Q: Which surface of the target, a CHAP domain-containing protein from the pseudomallei group, does this minibinder cover?

Target: MPYVSTHYSNNASAPVGRWTCAPTSKLAPFDKAPTGSVTSGVDLCGQCVSYVKRVCPTLPLTGQWRKGAPVKGNATIVAGTVIATFNAAGKYDGHAAIYVSQTKDGGILVYDQFVTPPTPQPVRQRRLRWGAHGRSNNGDNFYVVE

Starting binder: HMSRREMLQRILRMLLRMLRRARRRRSRSSGSSDSFEEFFQGKTEDEILRSKNPDVRMEYLLYRMINRVAQQLQ

The two are predicted to dock like this:
């Protein structure tokens, strides 16, 4: 059963354009790019999973995620659905985002957040192009989380 | 018996200590006191991993592993 967020683009606990921390963090969303321990300590600010859990509270621990249907070419995926990359063992590994839509030639439109180079990104809409460089940037590598 | 969560937390603390040491080493070898975020801004993974400075590569790889372990705790 897929996990669907109904408030991924207008959620006060994870506002677009700002940085958000894990649901277990006491830190409110903020404007400056997180650095040091706030990204990898208890607050996990800027982590991709932190955003998707904030906007989809029913999402279980990442260890419980199952690799669902591939996203590419799948017209049945509802906007707000949690999608992610998985390793060869079928376990979550890499990146997680909120699905909005896709085009045949353009890739997947998502909302996500991340702290990795080259350009860390607060909660924002972006496109995961088909065949893009980098496993976590390539729309081909994304599956519905179940 | 140590739970999976306790094990991952211990690994994460160890990796964070290693990252702090790696940043100091990179600072000395590169001559830059920039934070991780400042130093790696604008650099792709391929550019980083092709760096001739092994301290740069090590700092990045530790950061990458920390993010992966942190995601396992969520």
């Amino acid at each position: 059963m897929p996990y669907v967020s109904t408030h991924y683009s207008n959620n006060a606990s994870a506002p677009v354009g700002r940085w958000t921390c894990a649901p277990t963090s006491k830190l409110a969303p903020f404007d400056k790019a997180p650095t040091g321990s706030v990204t990898s300590g208890v607050d996990l600010c800027g982590q991709c999973v932190s955003y998707v859990k904030r906007v989809c509270p029913t999402l279980p621990l990442t260890g419980q995620w199952r690799k669902g249907a591939p996203v590419k070419g799948n017209a049945t995926i509802v906007a707000g659905t949690v999608i992610a990359t998985f390793n060869a063992a079928g376990k979550y590994d890499g990146h997680a985002a909120i699905y909005v839509s896709q085009t045949k030639d353009g890739g997947i439109l998502v909302y996500d957040q991340f702290v990795t180079p080259p350009t860390p990104q607060p909660v924002r809409q972006r496109r995961l192009r088909w065949g893009a460089h980098g496993r976590s940037n390539n729309g081909d590598n994304f599956y519905v989380v179940e | 018996h140590m739970s999976r969560r306790e094990m991952l937390q211990r690994i994460l603390r160890m990796l964070l200590r290693m990252l702090r040491r790696a940043r100091r080493r990179r600072s000395r070898s590169s001559g830059s006191s920039d934070s991780f975020e400042e130093f790696f801004q604008g650099k792709t993974e391929d550019e980083i991993l092709r760096s001739k400075n092994p301290d740069v590569r090590m700092e990045y790889l530790l950061y990458r592993m920390i993010n992966r372990v942190a995601q396992q705790l969520q």

A: It covers a proline-rich loop and a neighboring patch of helices and loops with polar, charged and hydrophobic side chains. All structures and outcomes here are computed estimates awaiting experimental confirmation.

Q: In the binder, is arginine 68 to glutamate an upgrade?

A: No, a large predicted downgrade. Arg68, in helix 4, forms a salt bridge with target Asp93, whereas the mutant has no reliable placement. Facing negative charges probably repel.

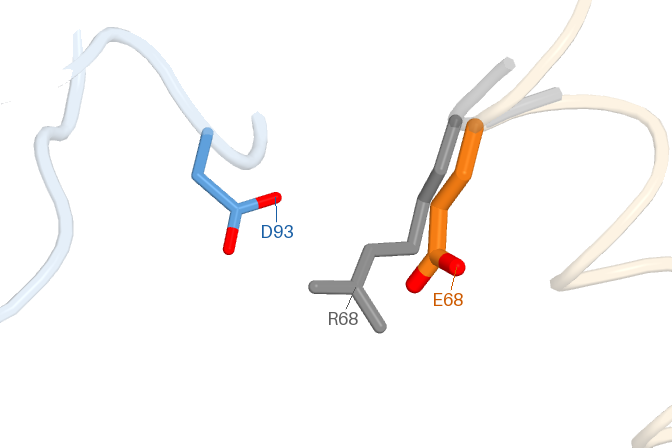
Arginine 68 to glutamate near target Asp93, with the old side chain gray, the new one orange and target residues blue. Throughout, dashed lines are the polar contacts of just the one model drawn; the text goes by what most predictions agree on, which may be fewer bonds.

Q: Rate leucine 16 to phenylalanine: helps, hurts, or neutral?

A: It is predicted to hurt. Leu16, in helix 1, grazes target Ser40, and phenylalanine rests more fully against it. That added contact doesn't explain the loss.

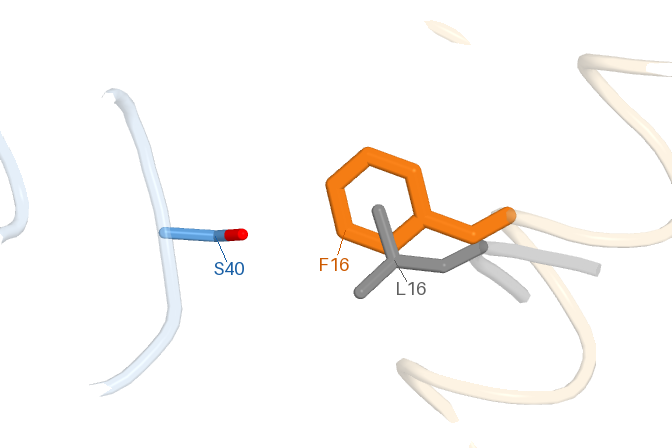
Leucine 16 to phenylalanine beside target Ser40.

Q: Classify asparagine 67 to leucine: affinity-enhancing, affinity-reducing, or neutral?

A: Strongly affinity-reducing, as modelled. Asn67, in helix 4, hydrogen-bonds to target Gln47. Leucine's side chain cannot, which may be why no convincing complex emerges.

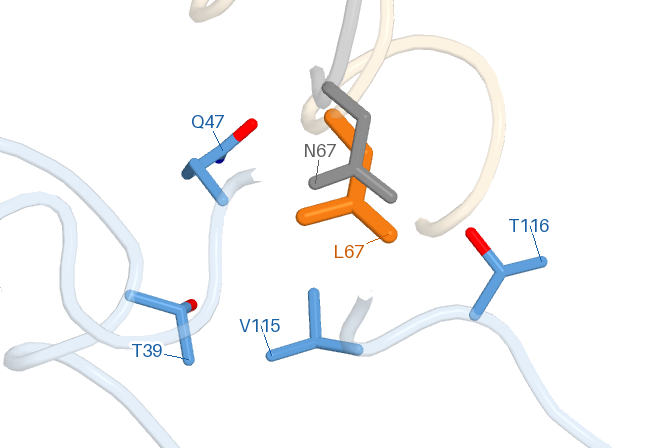
Asparagine 67 to leucine among target Thr39, Gln47, Val115 and Thr116.

Q: Is binding worse or better with glutamine 71 to asparagine?

A: Better, by prediction, so this becomes the current lead. Both residues, in helix 4, touch target Val49 and Tyr92. Asparagine trades a hydrogen bond to Tyr92 for bonds to target Gln47 and the Val49 backbone, while binder Gln72 gains a backbone bond to target Thr62. The shorter amide seems to fit these polar partners better.

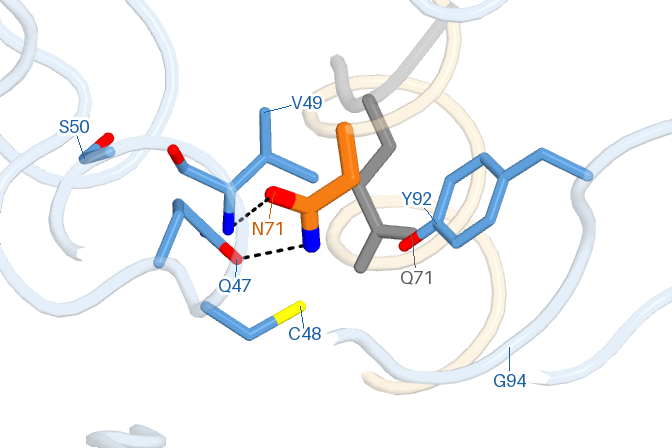
Glutamine 71 to asparagine among target Gln47, Val49 and Tyr92.

Q: Rank glutamate 37 to phenylalanine against the current lead: which binds more strongly?

A: The current lead is expected to. Glu37, in helix 2, hydrogen-bonds to the backbone of target Gly36. Phenylalanine instead lies against target Ala33, Pro34, Val115 and Pro120, apparently a poor exchange for that bond.

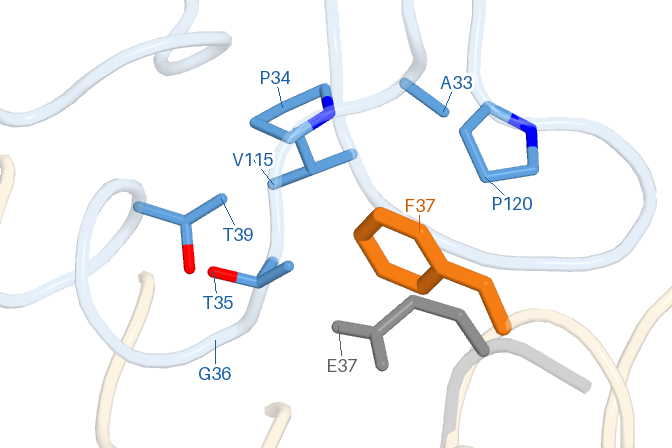
Glutamate 37 to phenylalanine near target Ala33, Pro34, Gly36, Val115 and Pro120.

Q: If we change arginine 68 to lysine and glutamine 74 to aspartate, do we lose affinity?

A: Yes, predicted affinity falls sharply, leaving no dependable binding arrangement. In the current lead, Arg68 pairs with target Asp93, while the terminal Gln74 touches target Leu44 and Val49 and hydrogen-bonds to Ser50. Lysine keeps its charge with different geometry, and aspartate shortens the reach and adds charge. Either could be responsible.

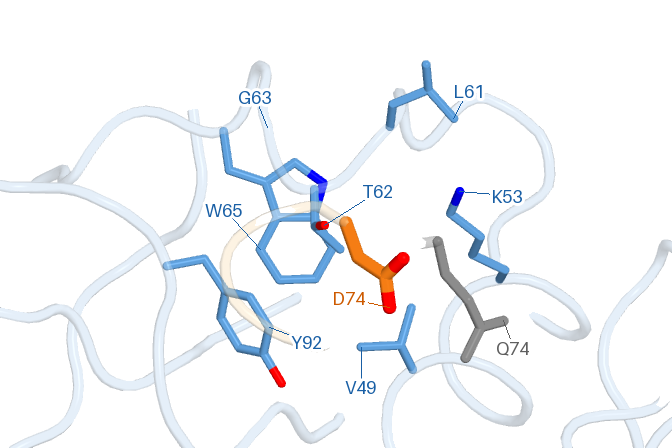
Glutamine 74 to aspartate, overlaid on the earlier pose, near target Val49, Lys53 and Thr62.

Q: Is asparagine 71 to methionine an upgrade?

A: No, a large computed downgrade, with no trustworthy pose. Methionine is longer and lacks the amide that bonds to target Gln47 and the Val49 backbone, so it probably mismatches the site.

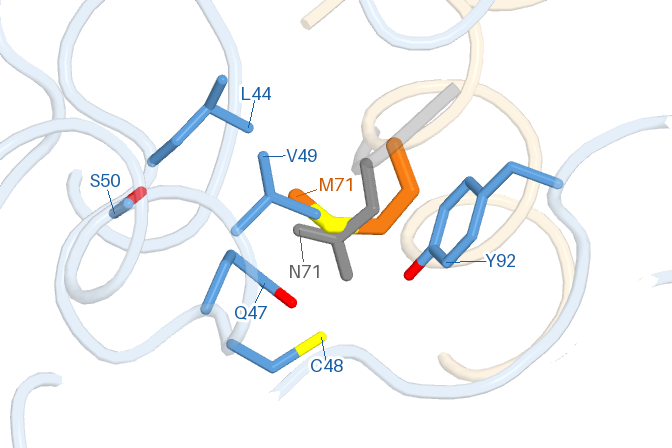
Asparagine 71 to methionine among target Gln47, Val49 and Tyr92.

Q: Does phenylalanine 36 to valine help, hurt, or make no difference?

A: It helps predicted binding and joins the current lead. Phe36, in helix 2, leans on target Pro117, while valine makes no lasting contact, and binder Tyr63 loses touch with target Thr116. These contacts don't explain the gain.

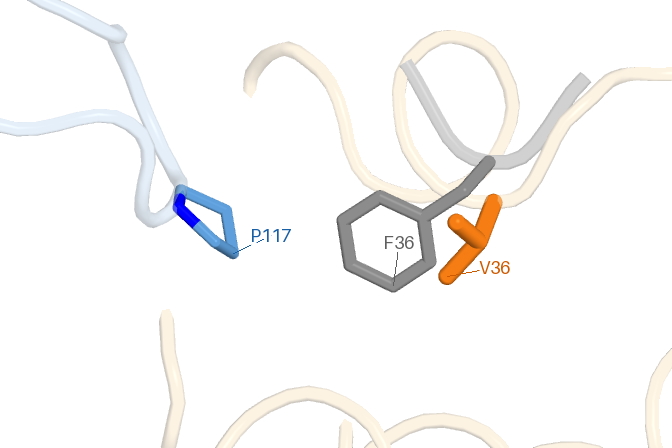
Phenylalanine 36 to valine near target Pro117.

Q: How would you classify leucine 19 to phenylalanine?

A: Strongly affinity-reducing in the predictions. Neither residue, in helix 1, steadily touches the target, though binder Asn67 gains packing against target Gln47. The interface offers no clear cause; the ring might disturb the binder's own fold.

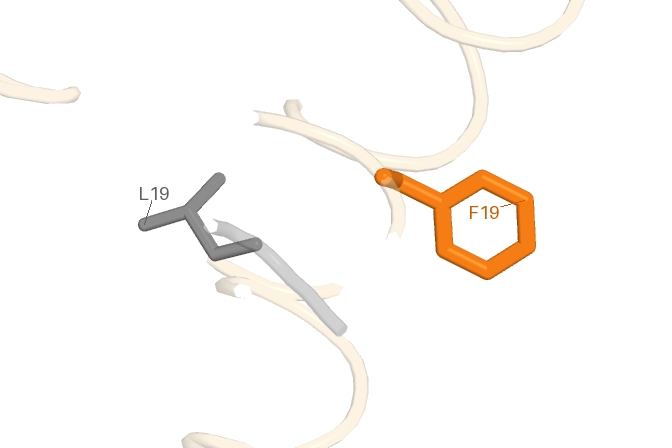
Leucine 19 to phenylalanine, with the old binder overlaid on the new pose and no target residue close enough to draw.

Q: Is binding worse or better with glutamine 74 to serine?

A: Much worse, as computed, and the binder's placement becomes uncertain. Gln74 rests against target Leu44, Val49 and Lys53 and hydrogen-bonds to Ser50. Serine is polar too, but probably too short to span that surface.

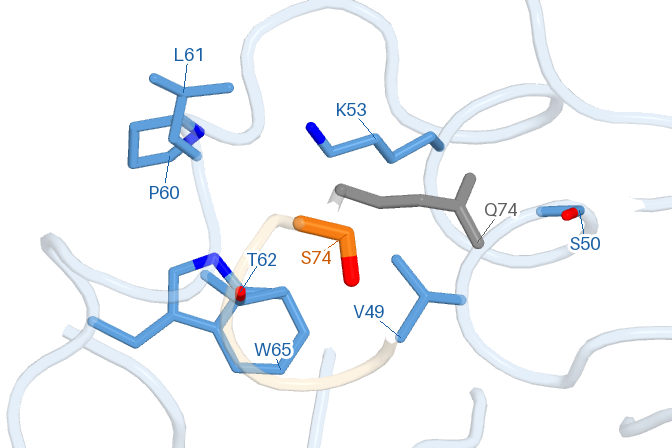
Glutamine 74 to serine, overlaid on the earlier pose, near target Val49, Ser50 and Lys53.

Q: Which binds more strongly, the current lead or a mutant with glutamate 37 to phenylalanine and alanine 70 to leucine?

A: The current lead, by prediction. In helix 4, Ala70 only brushes the target, whereas leucine settles against target Ser40 and Leu44. However, Phe37 gives up contacts with target Thr35 and Gly36, and binder Gly42 loses its backbone bond to target Pro118. Phe37 was already unfavorable alone, so leucine's own effect is unclear.

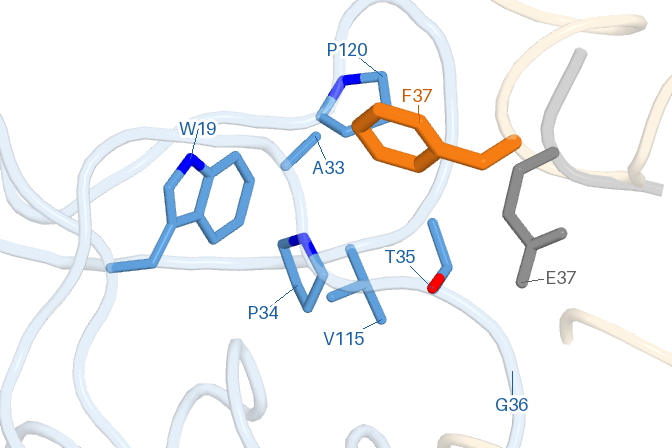
Glutamate 37 to phenylalanine near target Pro34, Thr35, Gly36 and Val115.

Q: If we change leucine 16 to threonine, do we lose affinity?

A: No, predicted affinity is roughly kept, and the current lead stays. The faint contact with target Ser40 disappears, suggesting it contributes little.

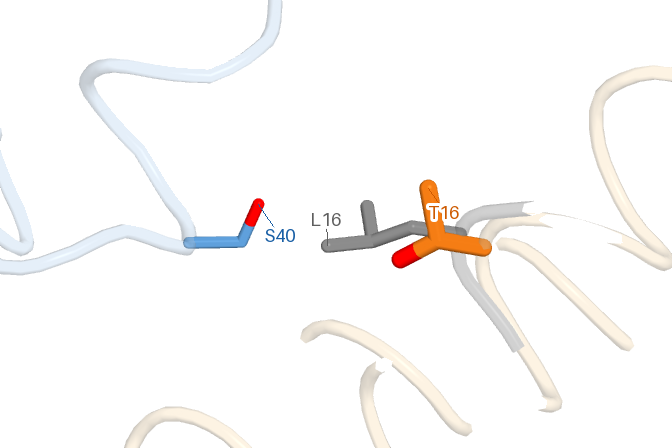
Leucine 16 to threonine near target Ser40.

Q: Is tyrosine 63 to methionine an upgrade?

A: No, a modelled downgrade. This helix 4 position still touches target Pro117 but loses its hydrogen bond to the target's Val115 backbone. Binder Asn67 gains contacts, yet binder Glu37 and Gly42 lose their bonds to target Gly36 and Pro118. The ring may help seat the wider interface.

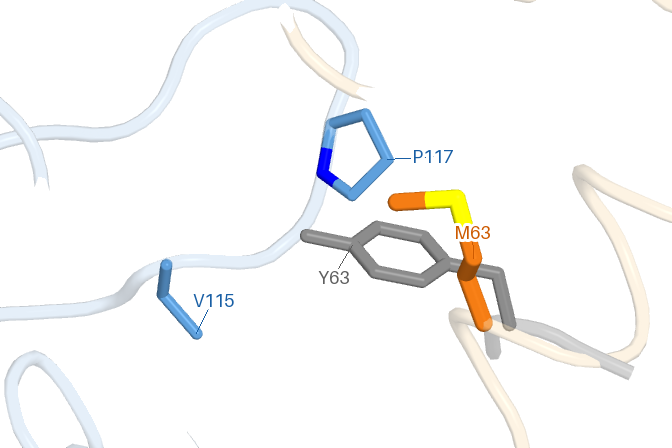
Tyrosine 63 to methionine beside target Val115 and Pro117.

Q: Rate asparagine 71 to leucine: helps, hurts, or neutral?

A: It hurts predicted binding badly, leaving no credible pose. Asn71 hydrogen-bonds to target Gln47 and the backbones of Cys48 and Val49. Leucine is similar in size but nonpolar, which suggests the amide matters.

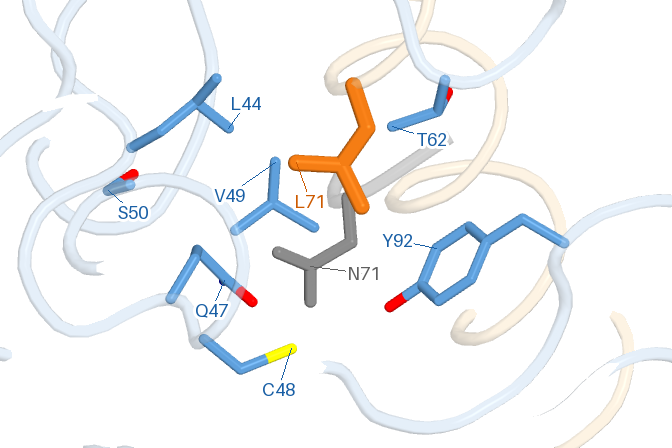
Asparagine 71 to leucine among target Gln47, Cys48, Val49 and Tyr92.

Q: Classify aspartate 34 to lysine together with glutamine 72 to leucine.

A: Affinity-enhancing, as computed, so both substitutions enter the current lead. Position 34, in a loop, has no persistent target contact either way. In helix 4, Leu72 drops glutamine's hydrogen bond to target Asp93 but keeps the backbone bond to target Thr62 and packing against Tyr92. Leucine may suit that ring, or the charge reversal may help; neither is tested alone.

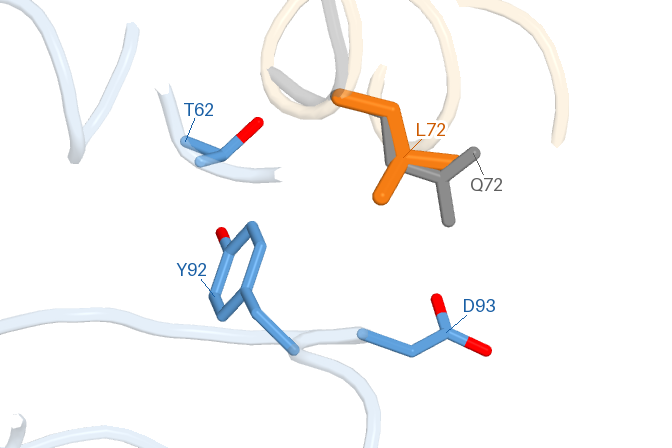
Glutamine 72 to leucine beside target Thr62, Tyr92 and Asp93.

Q: Is binding worse or better with glutamate 37 to valine?

A: It is expected to be worse. Valine still touches target Thr35 but loses the bond to Gly36, and binder Asp46 parts from target His133. As with phenylalanine, nonpolar contact seems unable to replace glutamate's hydrogen bond.

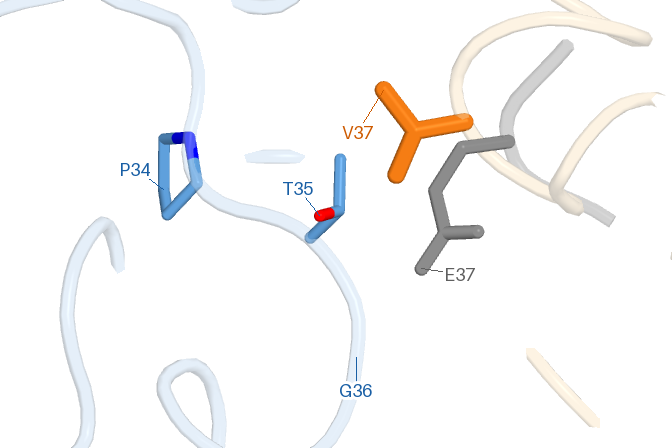
Glutamate 37 to valine near target Pro34, Thr35 and Gly36.

Q: How does tyrosine 63 to arginine rank against the current lead?

A: The current lead has stronger predicted binding. Arginine still meets target Pro117, and binder Ile48 and Asn67 gain contacts, but the bonds to target Gly36 and Pro118 vanish, as with methionine. A flexible chain seems a poor substitute for the ring.

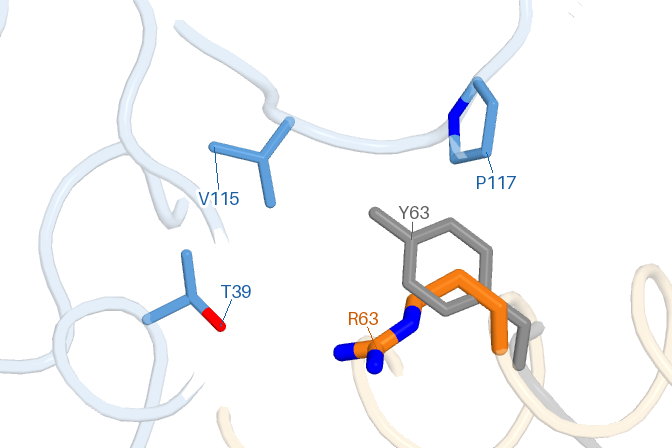
Tyrosine 63 to arginine near target Thr39, Val115 and Pro117.

Q: Which design is best overall?

A: The one combining aspartate 34 to lysine, phenylalanine 36 to valine, glutamine 71 to asparagine and glutamine 72 to leucine. It is predicted to bind far better than the start, with a confidently modelled interface.

Its sequence: HMSRREMLQRILRMLLRMLRRARRRRSRSSGSSKSVEEFFQGKTEDEILRSKNPDVRMEYLLYRMINRVANLLQ

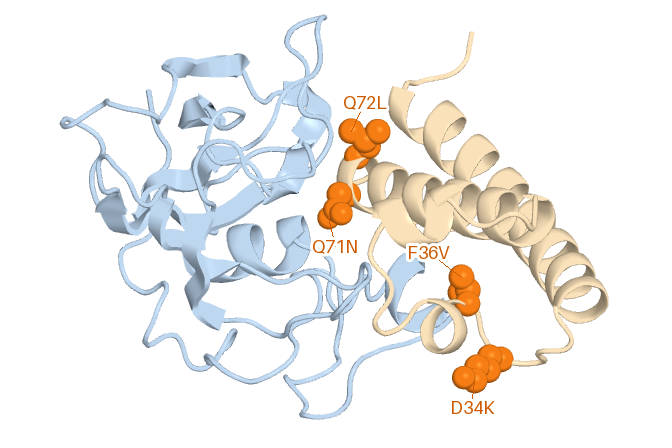
The final complex, with the target pale blue, the binder pale orange and side chains that differ from the start as orange spheres.

Q: What does this target want from a binder?

A: The predictions favor well-fitted polar side chains along helix 4 and its tail: Asn67 for target Gln47, Arg68 for target Asp93, a short amide at 71 for the target's Cys48 and Val49 backbones, and a longer one at 74 for target Ser50. Binder Phe40, Tyr60 and Tyr63 supply rings around target Pro117, while binder Glu37 and Gly42 hydrogen-bond to the target's backbone. Valine is favored at binder position 36, as is Leu72 paired with Lys34.

They disfavor hydrophobic replacements at binder positions 37, 67 and 71, a negative charge at 68, a short residue at 74, flexible chains at 63, and phenylalanine at 16 or 19. Extra packing alone is a poor guide to predicted affinity, especially when it costs a hydrogen bond.